Scientist: The target is a methyltransferase small domain-containing protein from Thermoprotei: MEVYGVKIYIHPEVYAPSDDTYLLLESLSVPRNAKFLDMGSGTGIVGIYAALHGASFVISIDVNTKASLITQCNAYLNGVPNIVNSVNASLFETLRKKLRFDIIAFNPPYLPVKDKGLLERAWSGGKSGRKIIDRFLNNVSNYLKDNGTLFLVQSSLSNPDKTMKFLRGQGFKTEIVRSKRFFFEEILVIKAYRRS

The starting nanobody, numbered sequentially along the chain, is: QVQLVESGGGLVRPGGSLRLSCAASGSTFIIGVMGWYRQAPGKQRELVARINDLGLTDYADSVKGRFTISRDNAKNAVYLQMNSLKPEDTAVYYCNAQPYRSRSLDYWGQGTQVTVSS

Colleague: All structures and binding outcomes here are computed predictions, not measurements.

Scientist: The first candidate is V33K, in the binder's CDR1, where the valine rests against the target's F183 and F184. How does it fare?

Colleague: It comes out behind the starting design in the prediction, with no reliable placement on the target. A long, charged lysine is probably a poor partner for those hydrophobic rings.

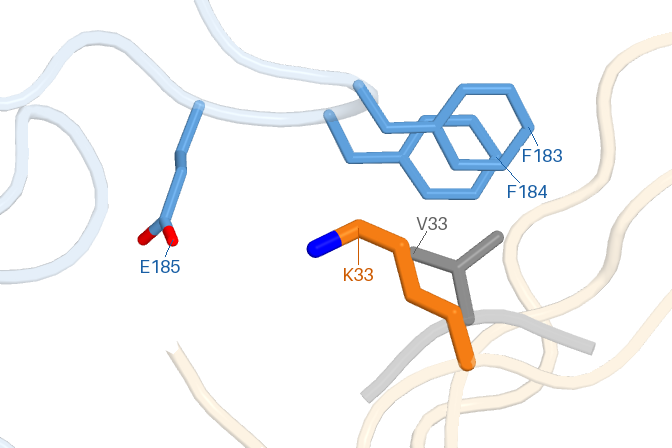
V33K near the target's F183 and F184, with the old side chain gray, the new one orange and target residues blue. Throughout, dashed lines are the polar contacts of just the one model drawn; the discussion ignores those that don't recur across predictions.

Scientist: What about D53E in CDR2 together with Y100F in CDR3? The aspartate only grazes the target's Y110 and P112, and the tyrosine leans on Y110.

Colleague: Predicted binding is improved, so this becomes the current lead. The binder shifts: E53 meets the target's L111, and F100 lies against Y15 and L111. Binder T28 gives up its hydrogen bonds to P12 and K114, and binder F29 leaves V14. Extra reach at 53 or a greasier ring at 100 could help, but neither swap can be credited alone.

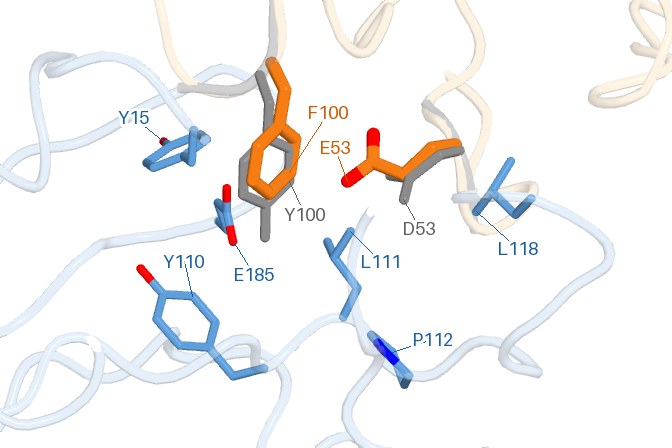
D53E and Y100F beside the target's Y15, Y110, L111 and P112.

Scientist: Keeping both, suppose the binder's E53, now against the target's L111, is changed by E53Y.

Colleague: That falls behind the current lead, and the prediction cannot settle on a binding position. A rigid ring may fit less easily beside this target loop than a flexible glutamate.

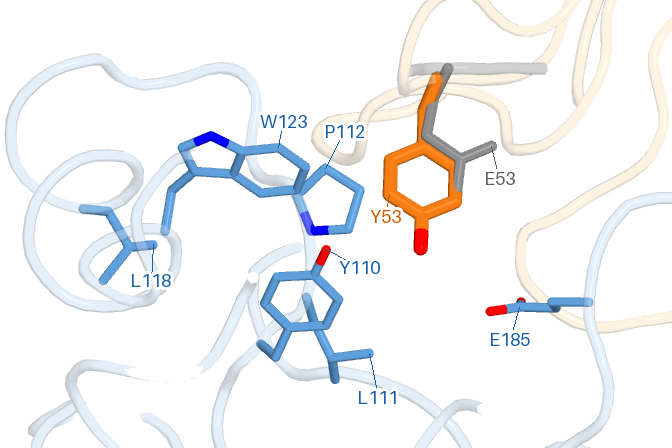
E53Y with the target's Y110, L111 and P112.

Scientist: How does V33M do? In the current lead, that valine still touches the target's F183 and F184.

Colleague: Predicted binding is greatly reduced, and no convincing complex emerges. Methionine is hydrophobic, so charge alone is unlikely to explain this position. Like lysine, it may simply be too long.

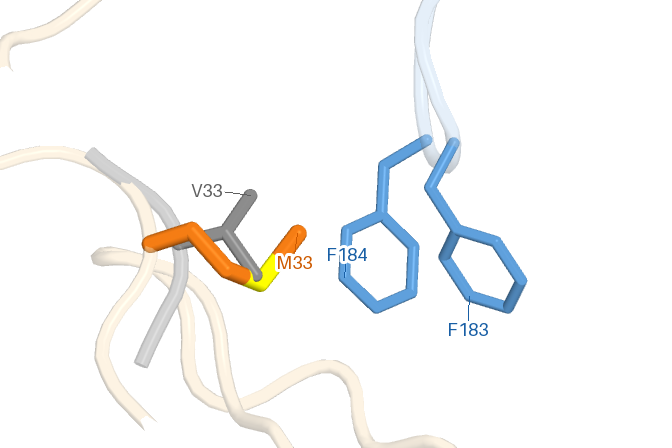
V33M next to the target's F183 and F184.

Scientist: Next come R50Y and L54H together, both in CDR2. The arginine lies against the target's F183 and F184, and the leucine against P112 and V113.

Colleague: The pair comes out far behind in the prediction, without a dependable pose. Tyrosine might crowd the phenylalanines, or polar histidine might suit a hydrophobic spot badly. Their effects cannot be separated.

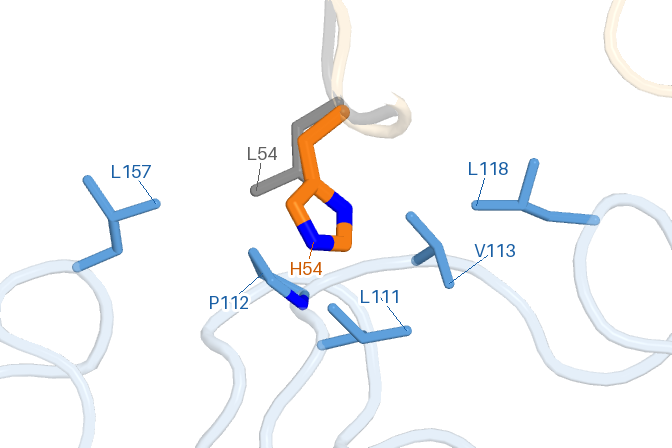
L54H, overlaid on the earlier design's pose, near the target's L111, P112 and V113.

Scientist: And L54F alone, replacing the leucine that touches the target's P112 and V113?

Colleague: Predicted binding is reduced, and where the binder sits is uncertain. Phenylalanine keeps the hydrophobic character, which suggests that leucine's smaller, branched shape matters.

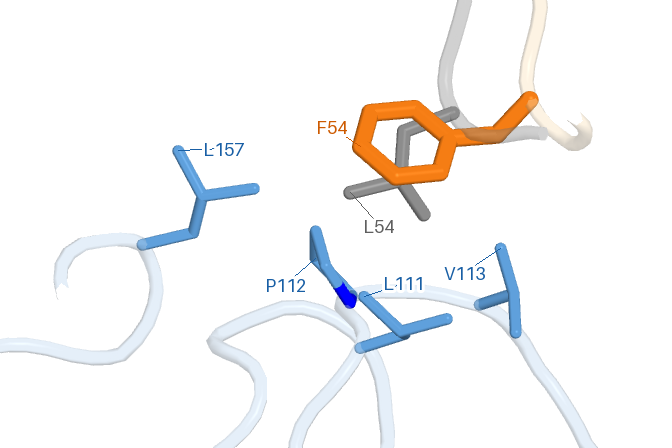
L54F beside the target's L111, P112, V113 and L157.

Scientist: In CDR3, F100 nestles against the target's Y15 and L111. What does F100W do?

Colleague: It lands far behind the current lead in the prediction, with no trustworthy docking. My inference is that the space takes a single ring but not tryptophan's fused pair.

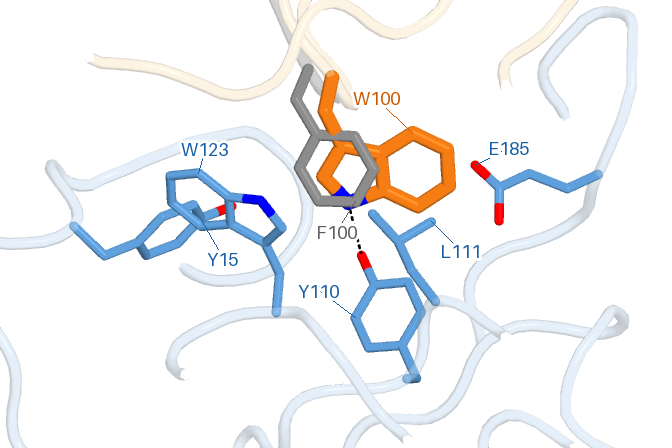
F100W among the target's Y15, Y110, L111 and W123.

Scientist: Consider I51Y in CDR2. That isoleucine only brushes the target's F184.

Colleague: Predicted binding is sharply reduced, and the complex is unresolved. So faint a contact does not explain that. This position usually points into a nanobody's core, so tyrosine might disturb the loop's support.

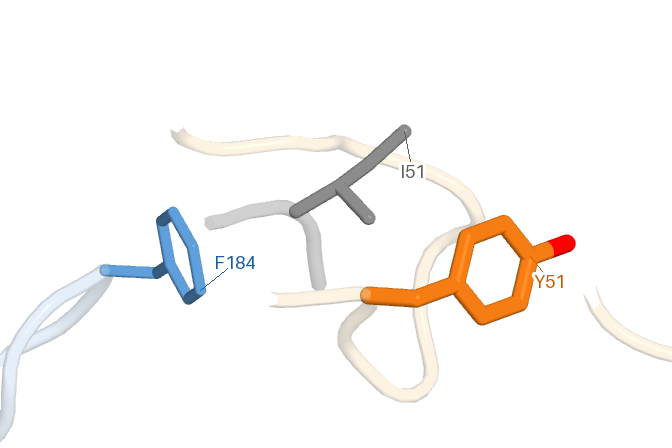
I51Y with the target's F184.

Scientist: What if V33Y puts an aromatic ring where the valine meets the target's F183 and F184?

Colleague: The candidate trails far behind in the prediction and finds no clear seat. Charged, hydrophobic and aromatic replacements all lose here, and all are larger than valine, pointing to limited room.

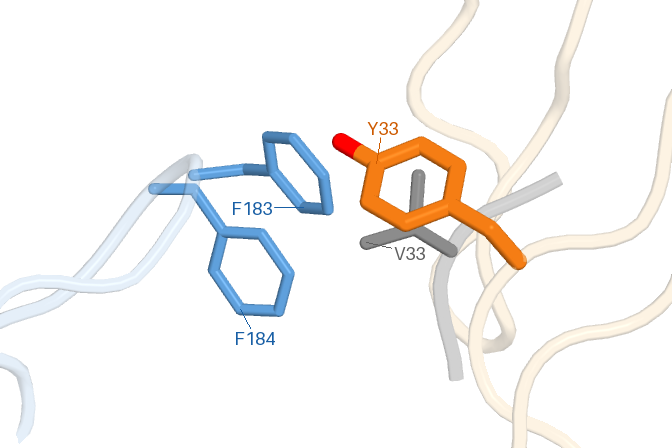
V33Y beside the target's F183 and F184.

Scientist: Another candidate combines L54Y and R101N. The leucine touches the target's P112 and V113. R101, in CDR3, forms salt bridges with the target's D20 and E185, hydrogen-bonds to Y110 and contacts F182 and I187, while its backbone bonds to S18 and D19.

Colleague: Predicted binding is greatly reduced, leaving no credible pose. Short, neutral asparagine cannot make those salt bridges, but a ring at 54 is already suspect, so either swap could be responsible.

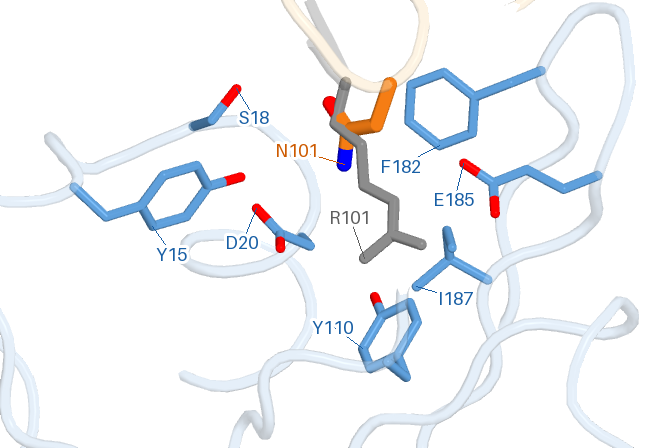
R101N, overlaid on the earlier design's pose, among the target's D20, Y110, E185 and I187.

Scientist: Then take R101K alone, which keeps a positive charge where arginine pairs with the target's D20 and E185.

Colleague: It comes out far behind, and the prediction fails to place it with confidence. Charge is apparently not enough. Arginine's broad, flat tip can donate hydrogen bonds in several directions, probably bridging both acids in a way lysine cannot.

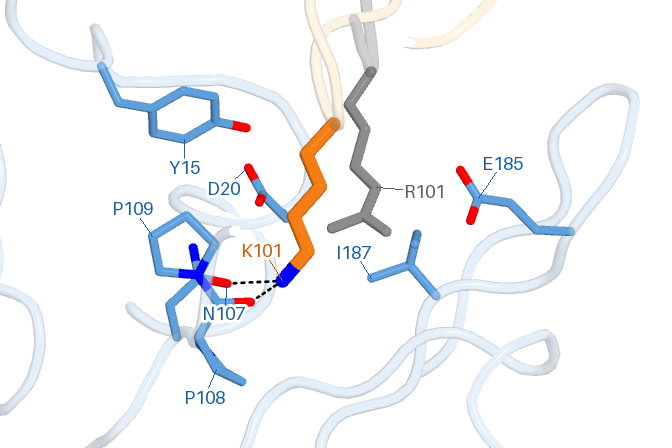
R101K near the target's Y15, D20, E185 and I187.

Scientist: What happens with F29G in CDR1? In the current lead, that phenylalanine has no consistent contact with the target.

Colleague: Predicted binding is essentially unchanged, and the current lead keeps F29. Glycine makes no lasting contact either. Although the ring touches the target in the starting design, it seems dispensable after the shift in pose.

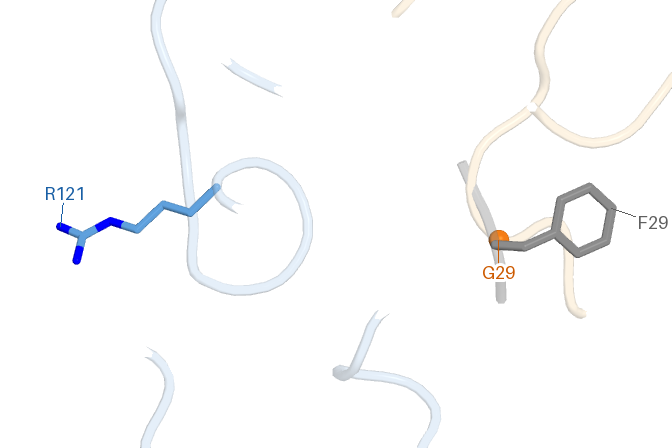
F29G with the target's R121.

Scientist: Now D58Y, in CDR2, where the aspartate sits against the target's F184.

Colleague: This comes out ahead in the prediction and becomes the current lead. Y58 reaches both F183 and F184, though binder V33 loses touch with F183. An aromatic face probably suits those rings better than a carboxylate, and this position appears to have room for it.

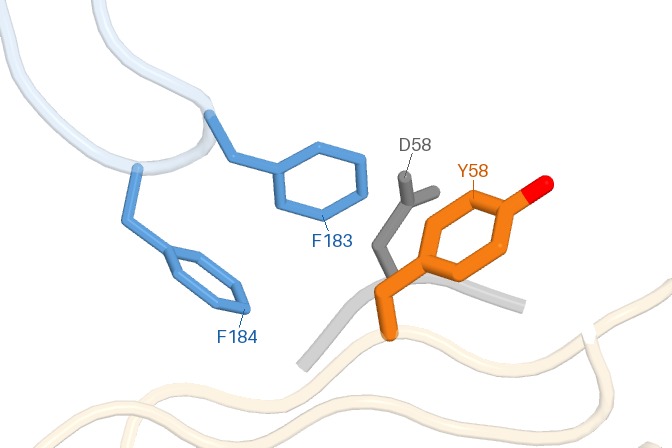
D58Y beside the target's F183 and F184.

Scientist: On that background, what about R103Y in CDR3? The arginine touches the target's F182 and K180, whose positive charge is close to its own. It hydrogen-bonds to the backbone of R181, and its own backbone bonds to D19.

Colleague: Predicted binding is greatly improved, making this the current lead. Y103 keeps the backbone bond to D19, lies against D19, F182 and E185, and hydrogen-bonds to E185. The bond to R181 goes, as does binder R101's backbone bond to the target's S18. The gain plausibly comes from removing charge repulsion while adding a ring with a well-placed hydroxyl.

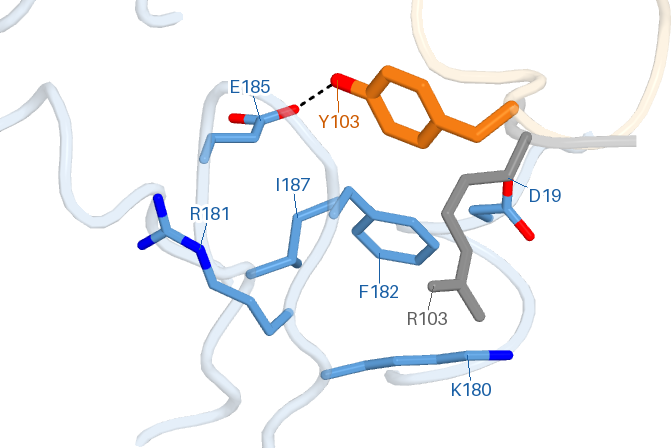
R103Y among the target's D19, K180, F182 and E185.

Scientist: With Y58 and Y103 in place, how does R50D fare? The arginine still lies along the target's F183 and F184.

Colleague: It drops far behind the current lead in the prediction. D50 touches only F184, and the binder's framework residue L47 also loses F183. Arginine's length and positive tip likely suit aromatic faces, which a short, negative side chain covers poorly.

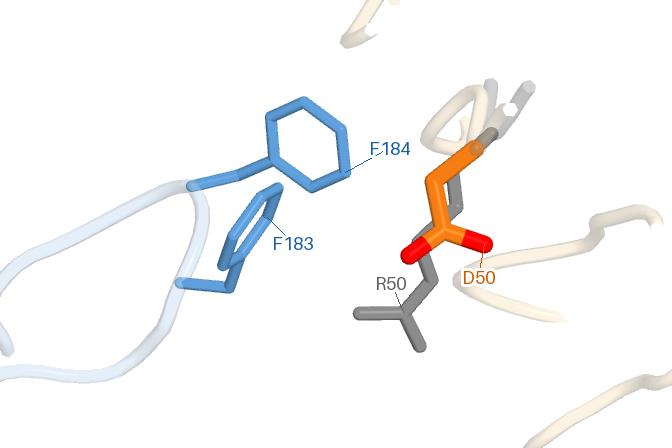
R50D next to the target's F183 and F184.

Scientist: And R101W with Y103K? R101 makes salt bridges to the target's D20 and E185, while Y103 rests on D19 and F182 and hydrogen-bonds to E185.

Colleague: Predicted binding is much reduced, with no well-defined complex. Tryptophan cannot form the salt bridges, and lysine may bring back repulsion from the target's K180. Both are plausible, but this candidate cannot apportion the loss.

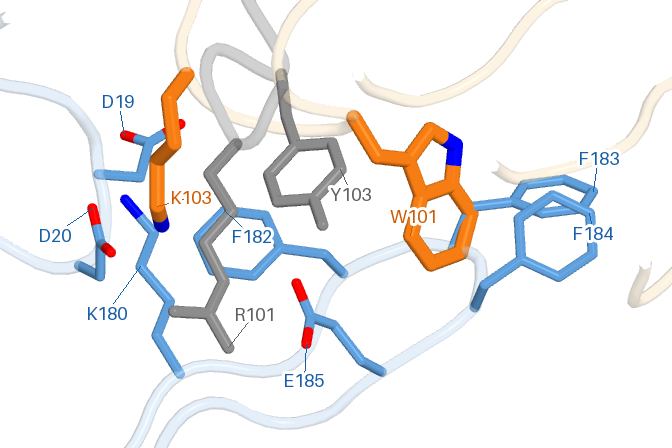
R101W and Y103K, overlaid on the earlier design's pose, near the target's D19, D20, K180, F182 and E185.

Scientist: Which design is best overall?

Colleague: The one carrying D53E, Y100F, D58Y and R103Y. It comes out far ahead of the start in the prediction, with a confidently modelled interface. Its sequence is: QVQLVESGGGLVRPGGSLRLSCAASGSTFIIGVMGWYRQAPGKQRELVARINELGLTYYADSVKGRFTISRDNAKNAVYLQMNSLKPEDTAVYYCNAQPFRSYSLDYWGQGTQVTVSS

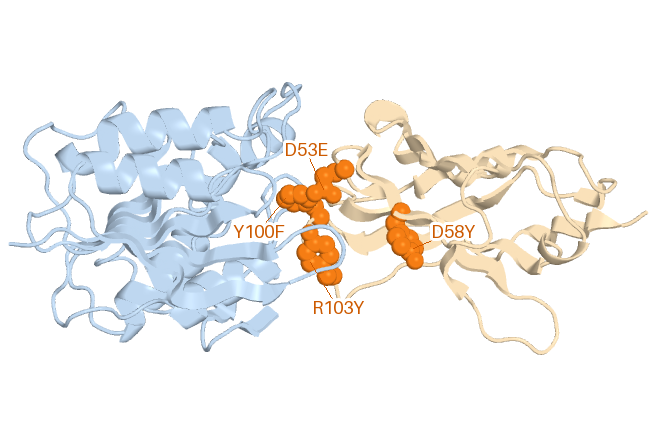
The whole final complex, with the target pale blue, the binder pale orange and side chains differing from the start as orange spheres.

Scientist: So what does this target want from a binder?

Colleague: The predictions favor arginine at binder position 101, bridging the target's D20 and E185, with tyrosine at 103 lying on F182 and hydrogen-bonding to E185. The backbone at both positions bonds to the target's D19.

For the target's F183 and F184 loop, they favor a compact valine at 33, a long arginine at 50 and an aromatic tyrosine at 58, with binder L47, N52 and L56 also in contact.

Around the target's Y110, L111 and P112, they favor leucine at 54 and the combination of E53, which hydrogen-bonds to Y110, with F100, which also reaches Y15 and W123. Binder I30 meets the target's L119 and W123, though no swap tests it.

The predictions argue against bulkier residues at 33, 51, 53, 54 and 100, aspartate at 50, even a conservative lysine at 101, and probably positive charge at 103. Added rings pay off at 58 and 103, where they seem to have both room and a matching surface.